Target, a DUF3791 domain-containing protein from the FCB group: MTYEQLDFTTYCIGLLACRLGMNQRDVYDKLKESSILDDYIVKAYEVLHTFSSDYIADDLLGYMKEKGVIE

Starting antibody Fv, numbered sequentially along each chain: VH: EVQLVESGGGLVQPGGSLRLSCVASGFTFSYYSMNWVRQAPGKGLEWLSYISSYDGYTYYADSVKGRFTISRDNAKNSMYLQMNSLRAEDTAVYYCVRRDYRSRGGGGGKTFESWGQGTLVTVSS VL: DIVMTQSPLSLPVTPGEPASISCRSSQSLLLVDRTKLDWYLQKPGQSPQLLIYLGSNRASGVPDRFSGSGSGTDFTLKISRVEAEDVGVYYCMQDFGTYTFGQGTRLEIK

Predicted complex (target, then binder):
């Protein structure tokens, strides 16, 4: 994981924590449990980081729901 | 049940202005990004704009950028589209659309499942 | 900007026979493992309804005679046996950072 990927991952966790009303640790745990963090956020960095923050948040929330880690 | 009801459509002259409203019910409005999509008579769908659920960032298609302004009032469960400098090609049915990321039954990743019935805007001399 | 091109634009079909609609994007819609492509149906006089999301997943209540498939830039919606209720205009839409609809395919019963 590059420094830029780590920074982006931290940014995504913050977006989701705000949207879900959850602390960042719980968001991180859900993203690790679903493999979205390592298999999507990190790997998609080159494209995903260029999108608007609201698009990123909506996309990740949808994926988390698909994986069953949020309602 | 999710409901989206558009209003404010009507007949307006070229160069005029009109403000559309969308009133939402059946869900927590402040949690969802909201969109406007239009359809000219006999034509296809065109996405126009969205407004962020959290911090109010707005995004516009090039065709309306600078002329249209999207806004929301979470206290009133409402979204608005202020349309200025209207042209004949803006004649269309305008739909209020919710960005869907919450549904039962395991079907994540859905984009636009909840649409209003639309409101007609006619720009004509 | 991503351009979405549908073919055919008009599709007359005999009831009970299959139908196929093509959609092509000007760039890949695959982001890692997610295909950012939806299909919508607008029946006469109605608002659009979601049929297929993420390239191949049927939305709730969509019959299994509808299927979506595709690779990166080329996508297909298939109806295995067309019924009278399937009449309307079908749109593909890209969801790759923004949203762009194809021009639509009008399905009619002949």
């Amino acid at each position: 994981m590059t420094y830029e990927q780590l920074d982006f991952t931290t940014y995504c966790i913050g977006l989701l924590a705000c949207r879900l009303g959850m602390n960042q640790r719980d968001v991180y745990d859900k993203l690790k449990e679903s493999s979205i963090l390592d298999d999507y956020i990190v790997k998609a960095y080159e494209v995903l980081h260029t999108f608007s923050s609201d698009y990123i948040a909506d996309d990740l929330l949808g994926y988390m729901k698909e994986k069953g880690v949020i309602e | 049940e999710v409901q989206l009801v558009e209003s404010g459509g009507g007949l307006v002259q070229p160069g005029g202005s009109l403000r559309l409203s969308c009133v939402a019910s059946g869900f927590t409005f402040s949690y969802y990004s909201m969109n406007w999509v239009r359809q000219a008579p006999g034509k296809g769908l065109e996405w126009l704009s969205y407004i962020s659920s959290y911090d109010g960032y707005t995004y516009y298609a090039d065709s309306v950028k600078g002329r249209f302004t999207i806004s929301r009032d979470n206290a009133k469960n409402s979204m608005y589209l202020q349309m200025n400098s209207l042209r004949a090609e803006d004649t269309a049915v305008y739909y209020c659309v919710r960005r869907d990321y919450r549904s039962r039954g395991g079907g994540g990743g859905k984009t636009f499942e909840s649409w209003g019935q639309g409101t007609l805007v006619t720009v004509s001399s | 900007d991503i351009v979405m091109t549908q073919s055919p634009l008009s599709l007359p079909v005999t009831p009970g026979e299959p139908a196929s609609i093509s959609c092509r994007s000007s760039q890949s819609l695959l982001l890692v493992d997610r295909t950012k492509l939806d299909w919508y149906l607008q029946k006469p006089g109605q608002s659009p309804q979601l049929l297929i999301y993420l390239g191949s997943n049927r939305a709730s209540g969509v019959p299994d005679r509808f299927s979506g498939s595709g690779s990166g830039t080329d996508f297909t919606l298939k109806i295995s046996r067309v019924e009278a209720e399937d009449v309307g205009v079908y749109y593909c839409m890209q969801d790759f950072g923004t949203y762009t609809f194809g021009q639509g395919t009008r399905l009619e019963i002949k």

All structures and binding outcomes here are predictions, with no experimental measurements behind them.

Round 1 makes heavy p.Tyr101Trp in CDR-H3, where the tyrosine packs against target Leu61. The mutation is expected to enhance affinity and is carried forward. Tryptophan keeps Leu61 and reaches target Ile70, probably because its larger ring covers more of this hydrophobic patch. Heavy Arg102 also gains a hydrogen bond to the target's Glu71 backbone, although heavy Asp55 now sits near the like-charged target Asp54.

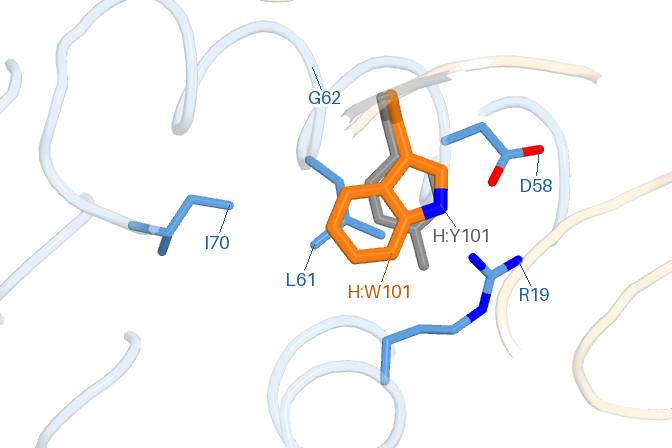
Heavy p.Tyr101Trp near target Leu61 and Ile70, with the old side chain gray, the new one orange and target residues blue. The close-ups each come from a single predicted structure, whose polar contacts are dashed; the description keeps to bonds found in a majority of the models.

Round 2 combines heavy p.Ser33Lys+p.Gly106Arg+p.Lys110Met. Ser33, in CDR-H1, hydrogen-bonds to target Asp58; the two CDR-H3 residues have no stable contact. The combination is predicted to be beneficial and becomes the parent. Lys33 forms salt bridges with target Asp54 and Asp58, Arg106 grazes target Lys65 and Gly68, and Met110 stays unengaged. Heavy Trp101 extends onto target Asp58, Gly62 and Lys65, while the Glu71 bond disappears. Charge pairing is a plausible explanation, but no mutation is isolated.

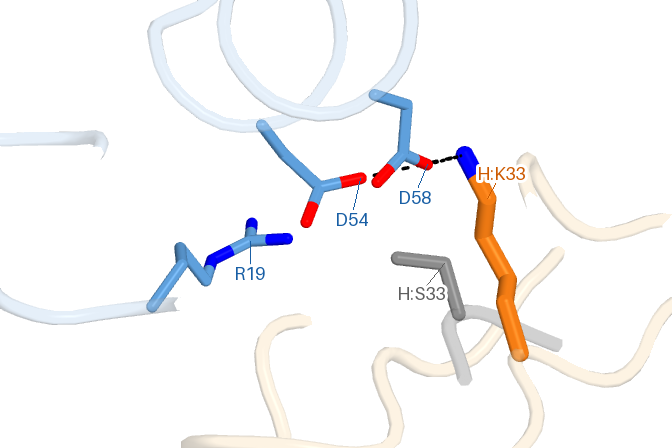
Heavy p.Ser33Lys beside target Asp54 and Asp58.

Round 3 joins heavy p.Ser30Asp+p.Gly107Tyr with light p.Val32Thr. Only the valine, in CDR-L1, engages the target, packing against Tyr40, Lys43 and Ala44. The variant underperforms in silico. Thr32 loses Lys43, the new heavy residues find no partner, and light Asp33 loses its hydrogen bond to target Tyr63. Heavy Trp101 also leaves target Asp58 and Gly62, so the cost may be spread across both chains.

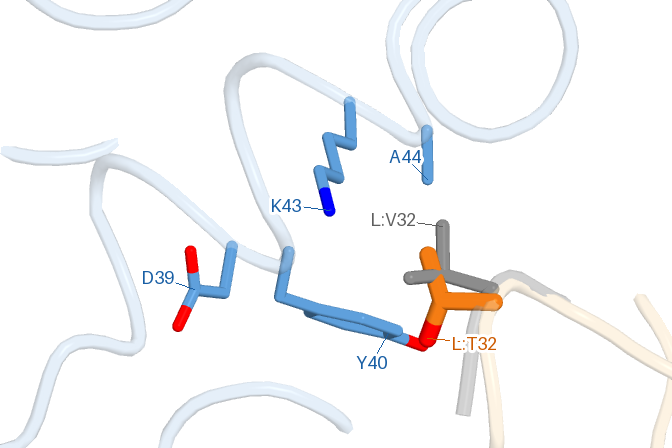
Light p.Val32Thr with target Tyr40, Lys43 and Ala44.

Round 4 takes heavy p.Gly107Tyr alone, replacing a glycine with no steady target contact. This is computed to be unfavorable. The tyrosine finds no partner either; heavy Trp101 loses target Gly62, and heavy Met110 settles against target Asp58. The loop may need glycine's flexibility here.

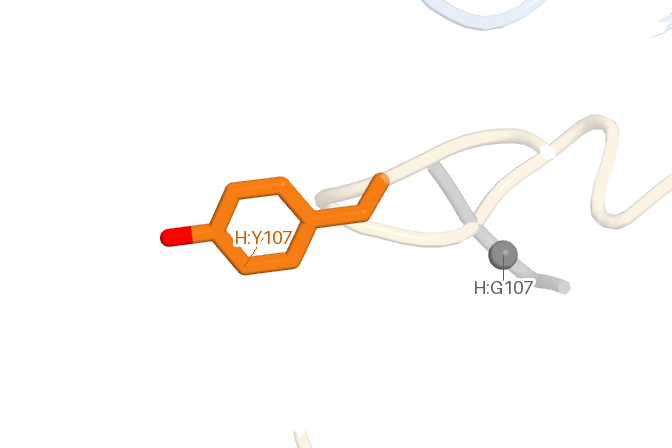
Heavy p.Gly107Tyr, with the old binder overlaid on the new pose and no target residue close enough to draw.

In round 5, heavy p.Lys33Ser+p.Met110Lys restores two starting residues, alongside light p.Val32Thr. In the parent, Lys33 pairs with target Asp54 and Asp58, Met110 is unengaged, and Val32 rests on target Tyr40, Lys43 and Ala44. The set is expected to reduce affinity. Thr32 keeps its partners, but Ser33 offers only a hydrogen bond to Asp58, and heavy Trp101 leaves target Asp58, Gly62 and Lys65. New hydrogen bonds from heavy Tyr50 apparently do not compensate. The lost salt bridges may matter, though the threonine confounds that reading.

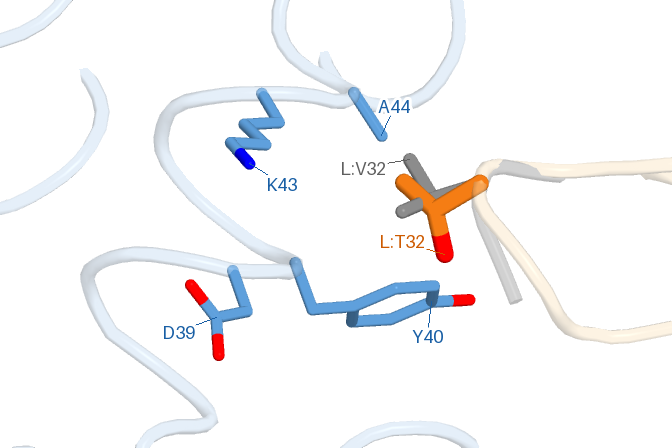
Light p.Val32Thr against target Tyr40, Lys43 and Ala44.

Round 6 introduces heavy p.Arg104Gly+p.Gly105Tyr and light p.Phe96Lys. Arg104 brushes target Asp59, Gly62, Lys65 and Glu66, and Gly105 skims Glu66. Phe96, in CDR-L3, packs on target Val47 and Phe51. The result is predicted to be strongly deleterious. Lys96 keeps only Phe51, both heavy positions disengage, and heavy Trp101 loses target Ile70. A charged side chain probably suits the nonpolar Val47 patch poorly, but the CDR-H3 mutations may share the blame.

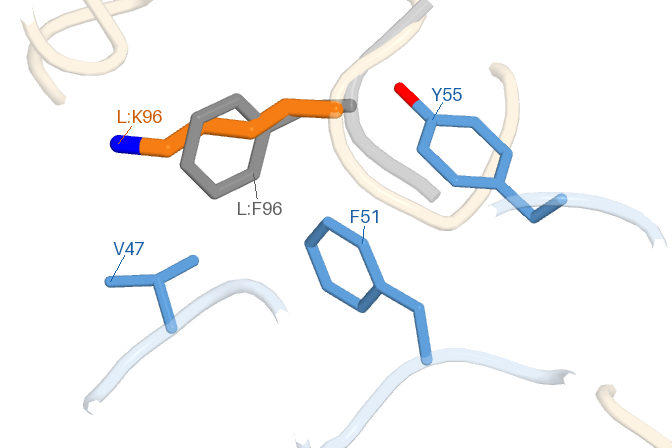
Light p.Phe96Lys near target Val47, Phe51 and Tyr55.

Round 7 tests heavy p.Tyr50Gly+p.Arg106Asp with light p.Leu54Ile. All three original residues make only glancing contact: Tyr50 with target Ser52 and Asp54, Arg106 with Lys65 and Gly68, and Leu54 with Glu66. The trio is computed to be unfavorable. None of the replacements holds a contact, and heavy Trp101 slips off target Asp58, Gly62 and Lys65. These peripheral residues may help position the central ones.

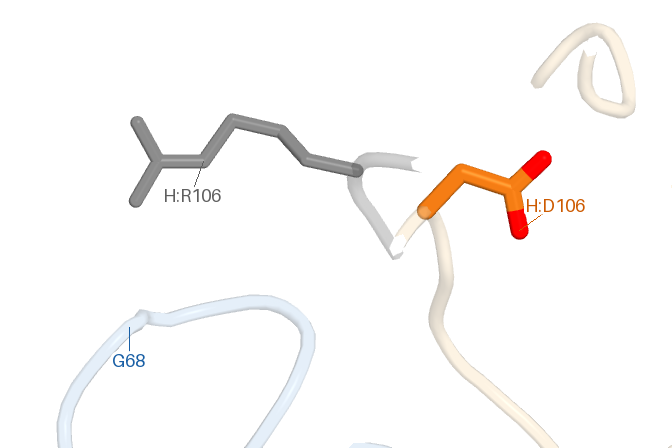
Heavy p.Arg106Asp near target Gly68.

Round 8 applies light p.Asp33Asn+p.Lys36Arg+p.Leu54Val. Asp33 packs against and hydrogen-bonds to target Tyr63, Lys36 forms a salt bridge with target Asp59, and Leu54 grazes target Glu66. Together they are expected to reduce affinity sharply. Asn33 loses the hydrogen bond, while Val54 still skims Glu66. Arg36 keeps the salt bridge and adds hydrogen bonds to target Tyr40 and Tyr55. Losing the carboxylate at Tyr63 or crowding by arginine could contribute, but the contacts leave the size of the drop unexplained.

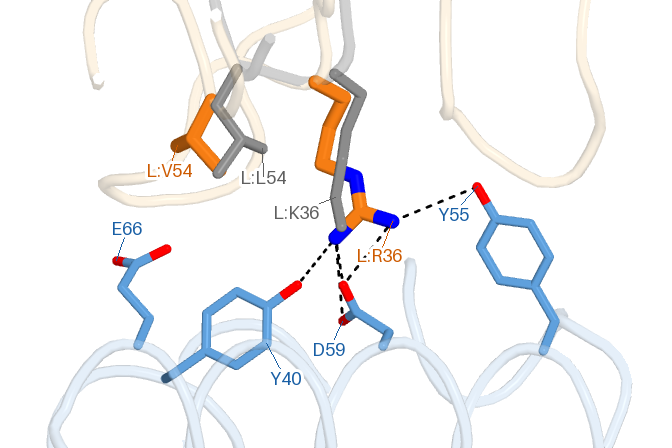
Light p.Lys36Arg+p.Leu54Val with target Tyr40, Tyr55, Asp59 and Glu66.

Round 9 isolates light p.Val32Thr at the contact with target Tyr40, Lys43 and Ala44. It underperforms the parent in silico. Threonine keeps those partners, yet heavy Trp101 loses target Asp58 and Gly62, and heavy Arg102 loses its backbone hydrogen bond with target Lys65. Since the two side chains are similar in shape, the hydroxyl probably suits this surface less well than a methyl.

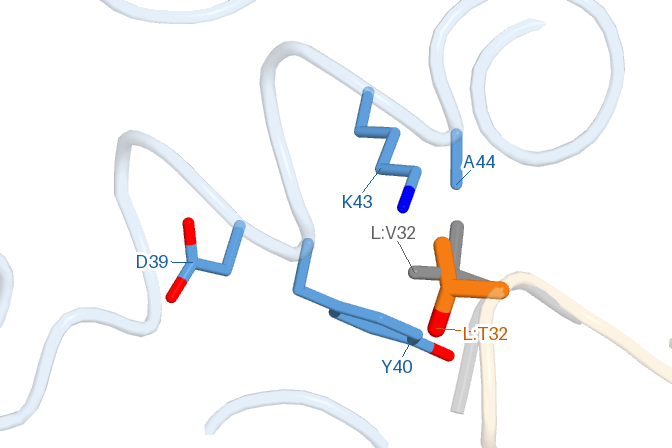
Light p.Val32Thr beside target Tyr40, Lys43 and Ala44.

Round 10 combines heavy p.Arg102Trp with light p.Leu31Trp+p.Val32Thr. Arg102 makes the backbone bond with target Lys65, Leu31 packs against target Tyr40, Ala44 and Val47, and Val32 lies alongside. The combination is predicted to be severely deleterious. No reliable binding pose emerges, so new contacts cannot be read. Threonine alone costs less, suggesting that one or both tryptophans fit poorly.

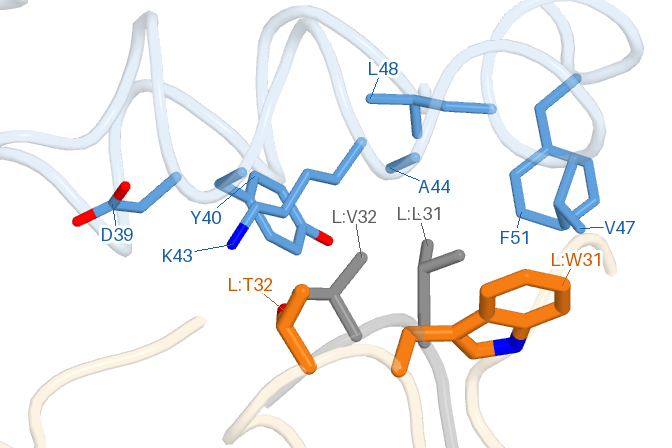
Light p.Leu31Trp+p.Val32Thr overlaid on the parent's pose, near target Tyr40, Lys43, Ala44 and Val47.

Round 11 makes light p.Lys36Thr, replacing the CDR-L1 partner of target Asp59. This single mutation is computed to be highly unfavorable, and the complex can no longer be placed with confidence. Threonine has neither the charge nor the reach for that salt bridge, which likely anchors the light chain.

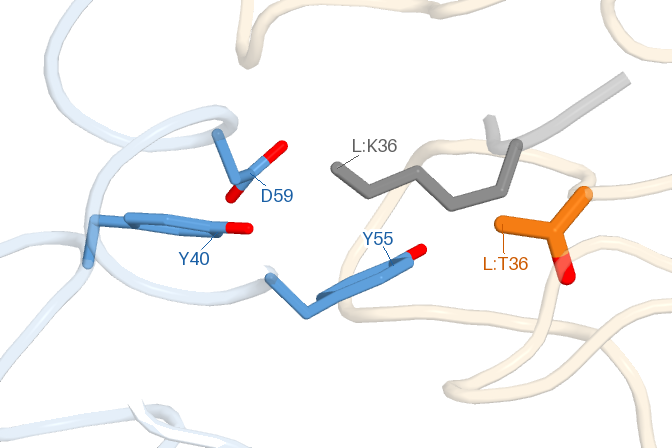
Light p.Lys36Thr with target Tyr40, Tyr55 and Asp59.

Round 12 examines light p.Leu54Thr in CDR-L2, where leucine just reaches target Glu66. The mutation is expected to reduce affinity. Threonine packs more firmly on Glu66, but heavy Trp101 trades target Asp58 and Gly62 for Glu71, and heavy Arg102 loses its Lys65 bond. A closer local contact may come at the expense of CDR-H3 placement.

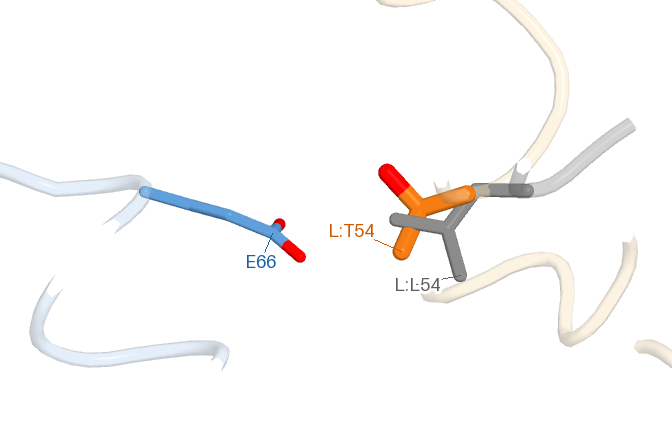
Light p.Leu54Thr beside target Glu66.

Round 13 pairs heavy p.Arg104Tyr with light p.Lys36Ile+p.Leu54Lys. Lys36 holds target Asp59, while Arg104 and Leu54 touch the region around target Glu66 only lightly. The variant underperforms by a wide margin in silico and yields no dependable pose. Given round 11, removing the charge at light 36 could be enough, although the other mutations may add to the loss.

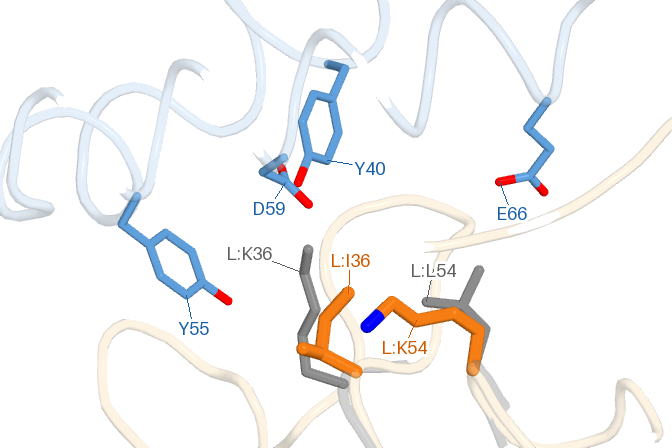
Light p.Lys36Ile+p.Leu54Lys with target Tyr40, Tyr55, Asp59 and Glu66.

Round 14 makes light p.Asp95Gln at a CDR-L3 position whose backbone hydrogen-bonds to target Tyr55. It is predicted to be deleterious. That bond survives, but heavy Trp101 loses target Asp58 and Gly62 as heavy Met110 moves onto Asp58. The local contacts do not explain the outcome.

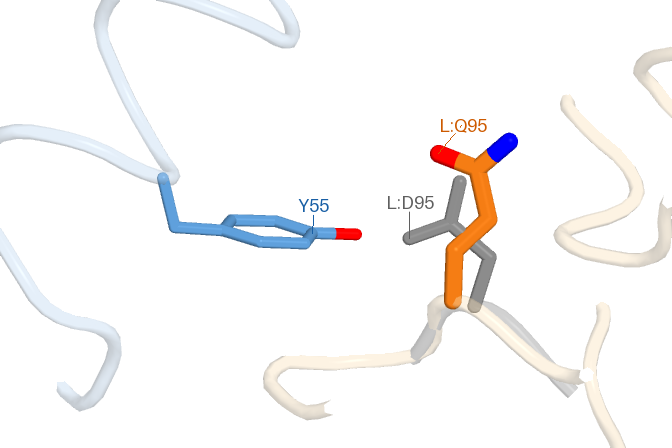
Light p.Asp95Gln beside target Tyr55.

Round 15 brings together heavy p.Gly105Ser+p.Arg106Lys and light p.Arg34Lys. Gly105 skims target Glu66, and Arg106 skims Lys65 and Gly68. Arg34 packs on target Tyr40 and Tyr63 and forms salt bridges with Asp59 and Glu66. Though conservative, the set is computed to be markedly unfavorable. Lys34 keeps the tyrosines and Glu66 but loses Asp59, and both heavy positions disengage. Arginine's broad guanidinium group may be needed to span both acids, though its role is not isolated.

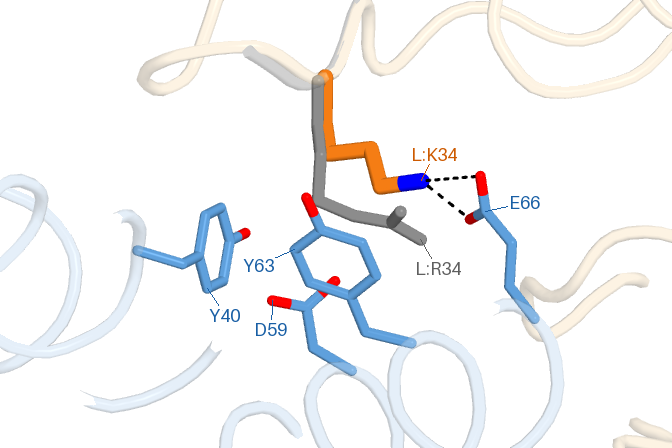
Light p.Arg34Lys among target Tyr40, Asp59, Tyr63 and Glu66.

The best design is the round 2 parent, carrying heavy p.Ser33Lys+p.Tyr101Trp+p.Gly106Arg+p.Lys110Met. It far outperforms the start in silico and has a confidently predicted interface.

Its sequence: VH: EVQLVESGGGLVQPGGSLRLSCVASGFTFSYYKMNWVRQAPGKGLEWLSYISSYDGYTYYADSVKGRFTISRDNAKNSMYLQMNSLRAEDTAVYYCVRRDWRSRGRGGGMTFESWGQGTLVTVSS VL: DIVMTQSPLSLPVTPGEPASISCRSSQSLLLVDRTKLDWYLQKPGQSPQLLIYLGSNRASGVPDRFSGSGSGTDFTLKISRVEAEDVGVYYCMQDFGTYTFGQGTRLEIK

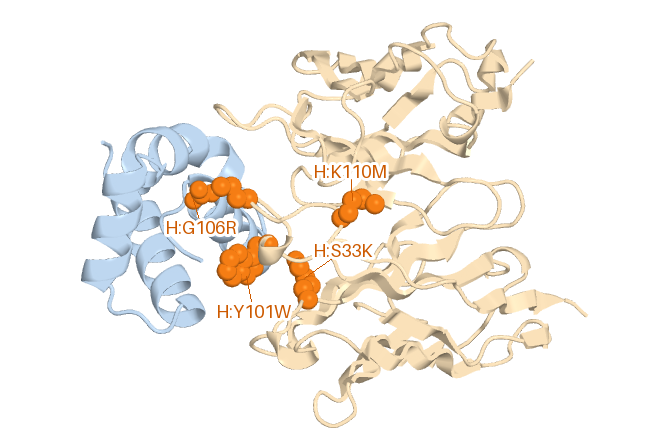
The final complex, with the target pale blue, the binder pale orange and side chains differing from the start as orange spheres.

The predictions favor positive charges facing the target's helical acids: lysine at light 36 for Asp59, arginine at light 34 for Asp59 and Glu66, and lysine at heavy 33 for Asp54 and Asp58. They also favor tryptophan at heavy 101, lying across target Asp58, Leu61, Gly62, Lys65 and Ile70. Nonpolar light Leu31, Val32 and Phe96 cover the target surface from Tyr40 to Phe51, while light Asp33 bonds to target Tyr63 and the CDR-L3 backbone to target Tyr55. Single mutations give the firmest support for heavy Trp101 and light Lys36 and Val32.

The predictions argue against removing the charge at light 36, adding polarity at light 32, or putting a bulky ring at heavy 107. Light Leu54 and Asp95 are also best kept, despite their modest contacts. Extra contacts elsewhere do not ensure better predicted binding, and a recurring sign of a weaker design is heavy Trp101 lifting off target Gly62.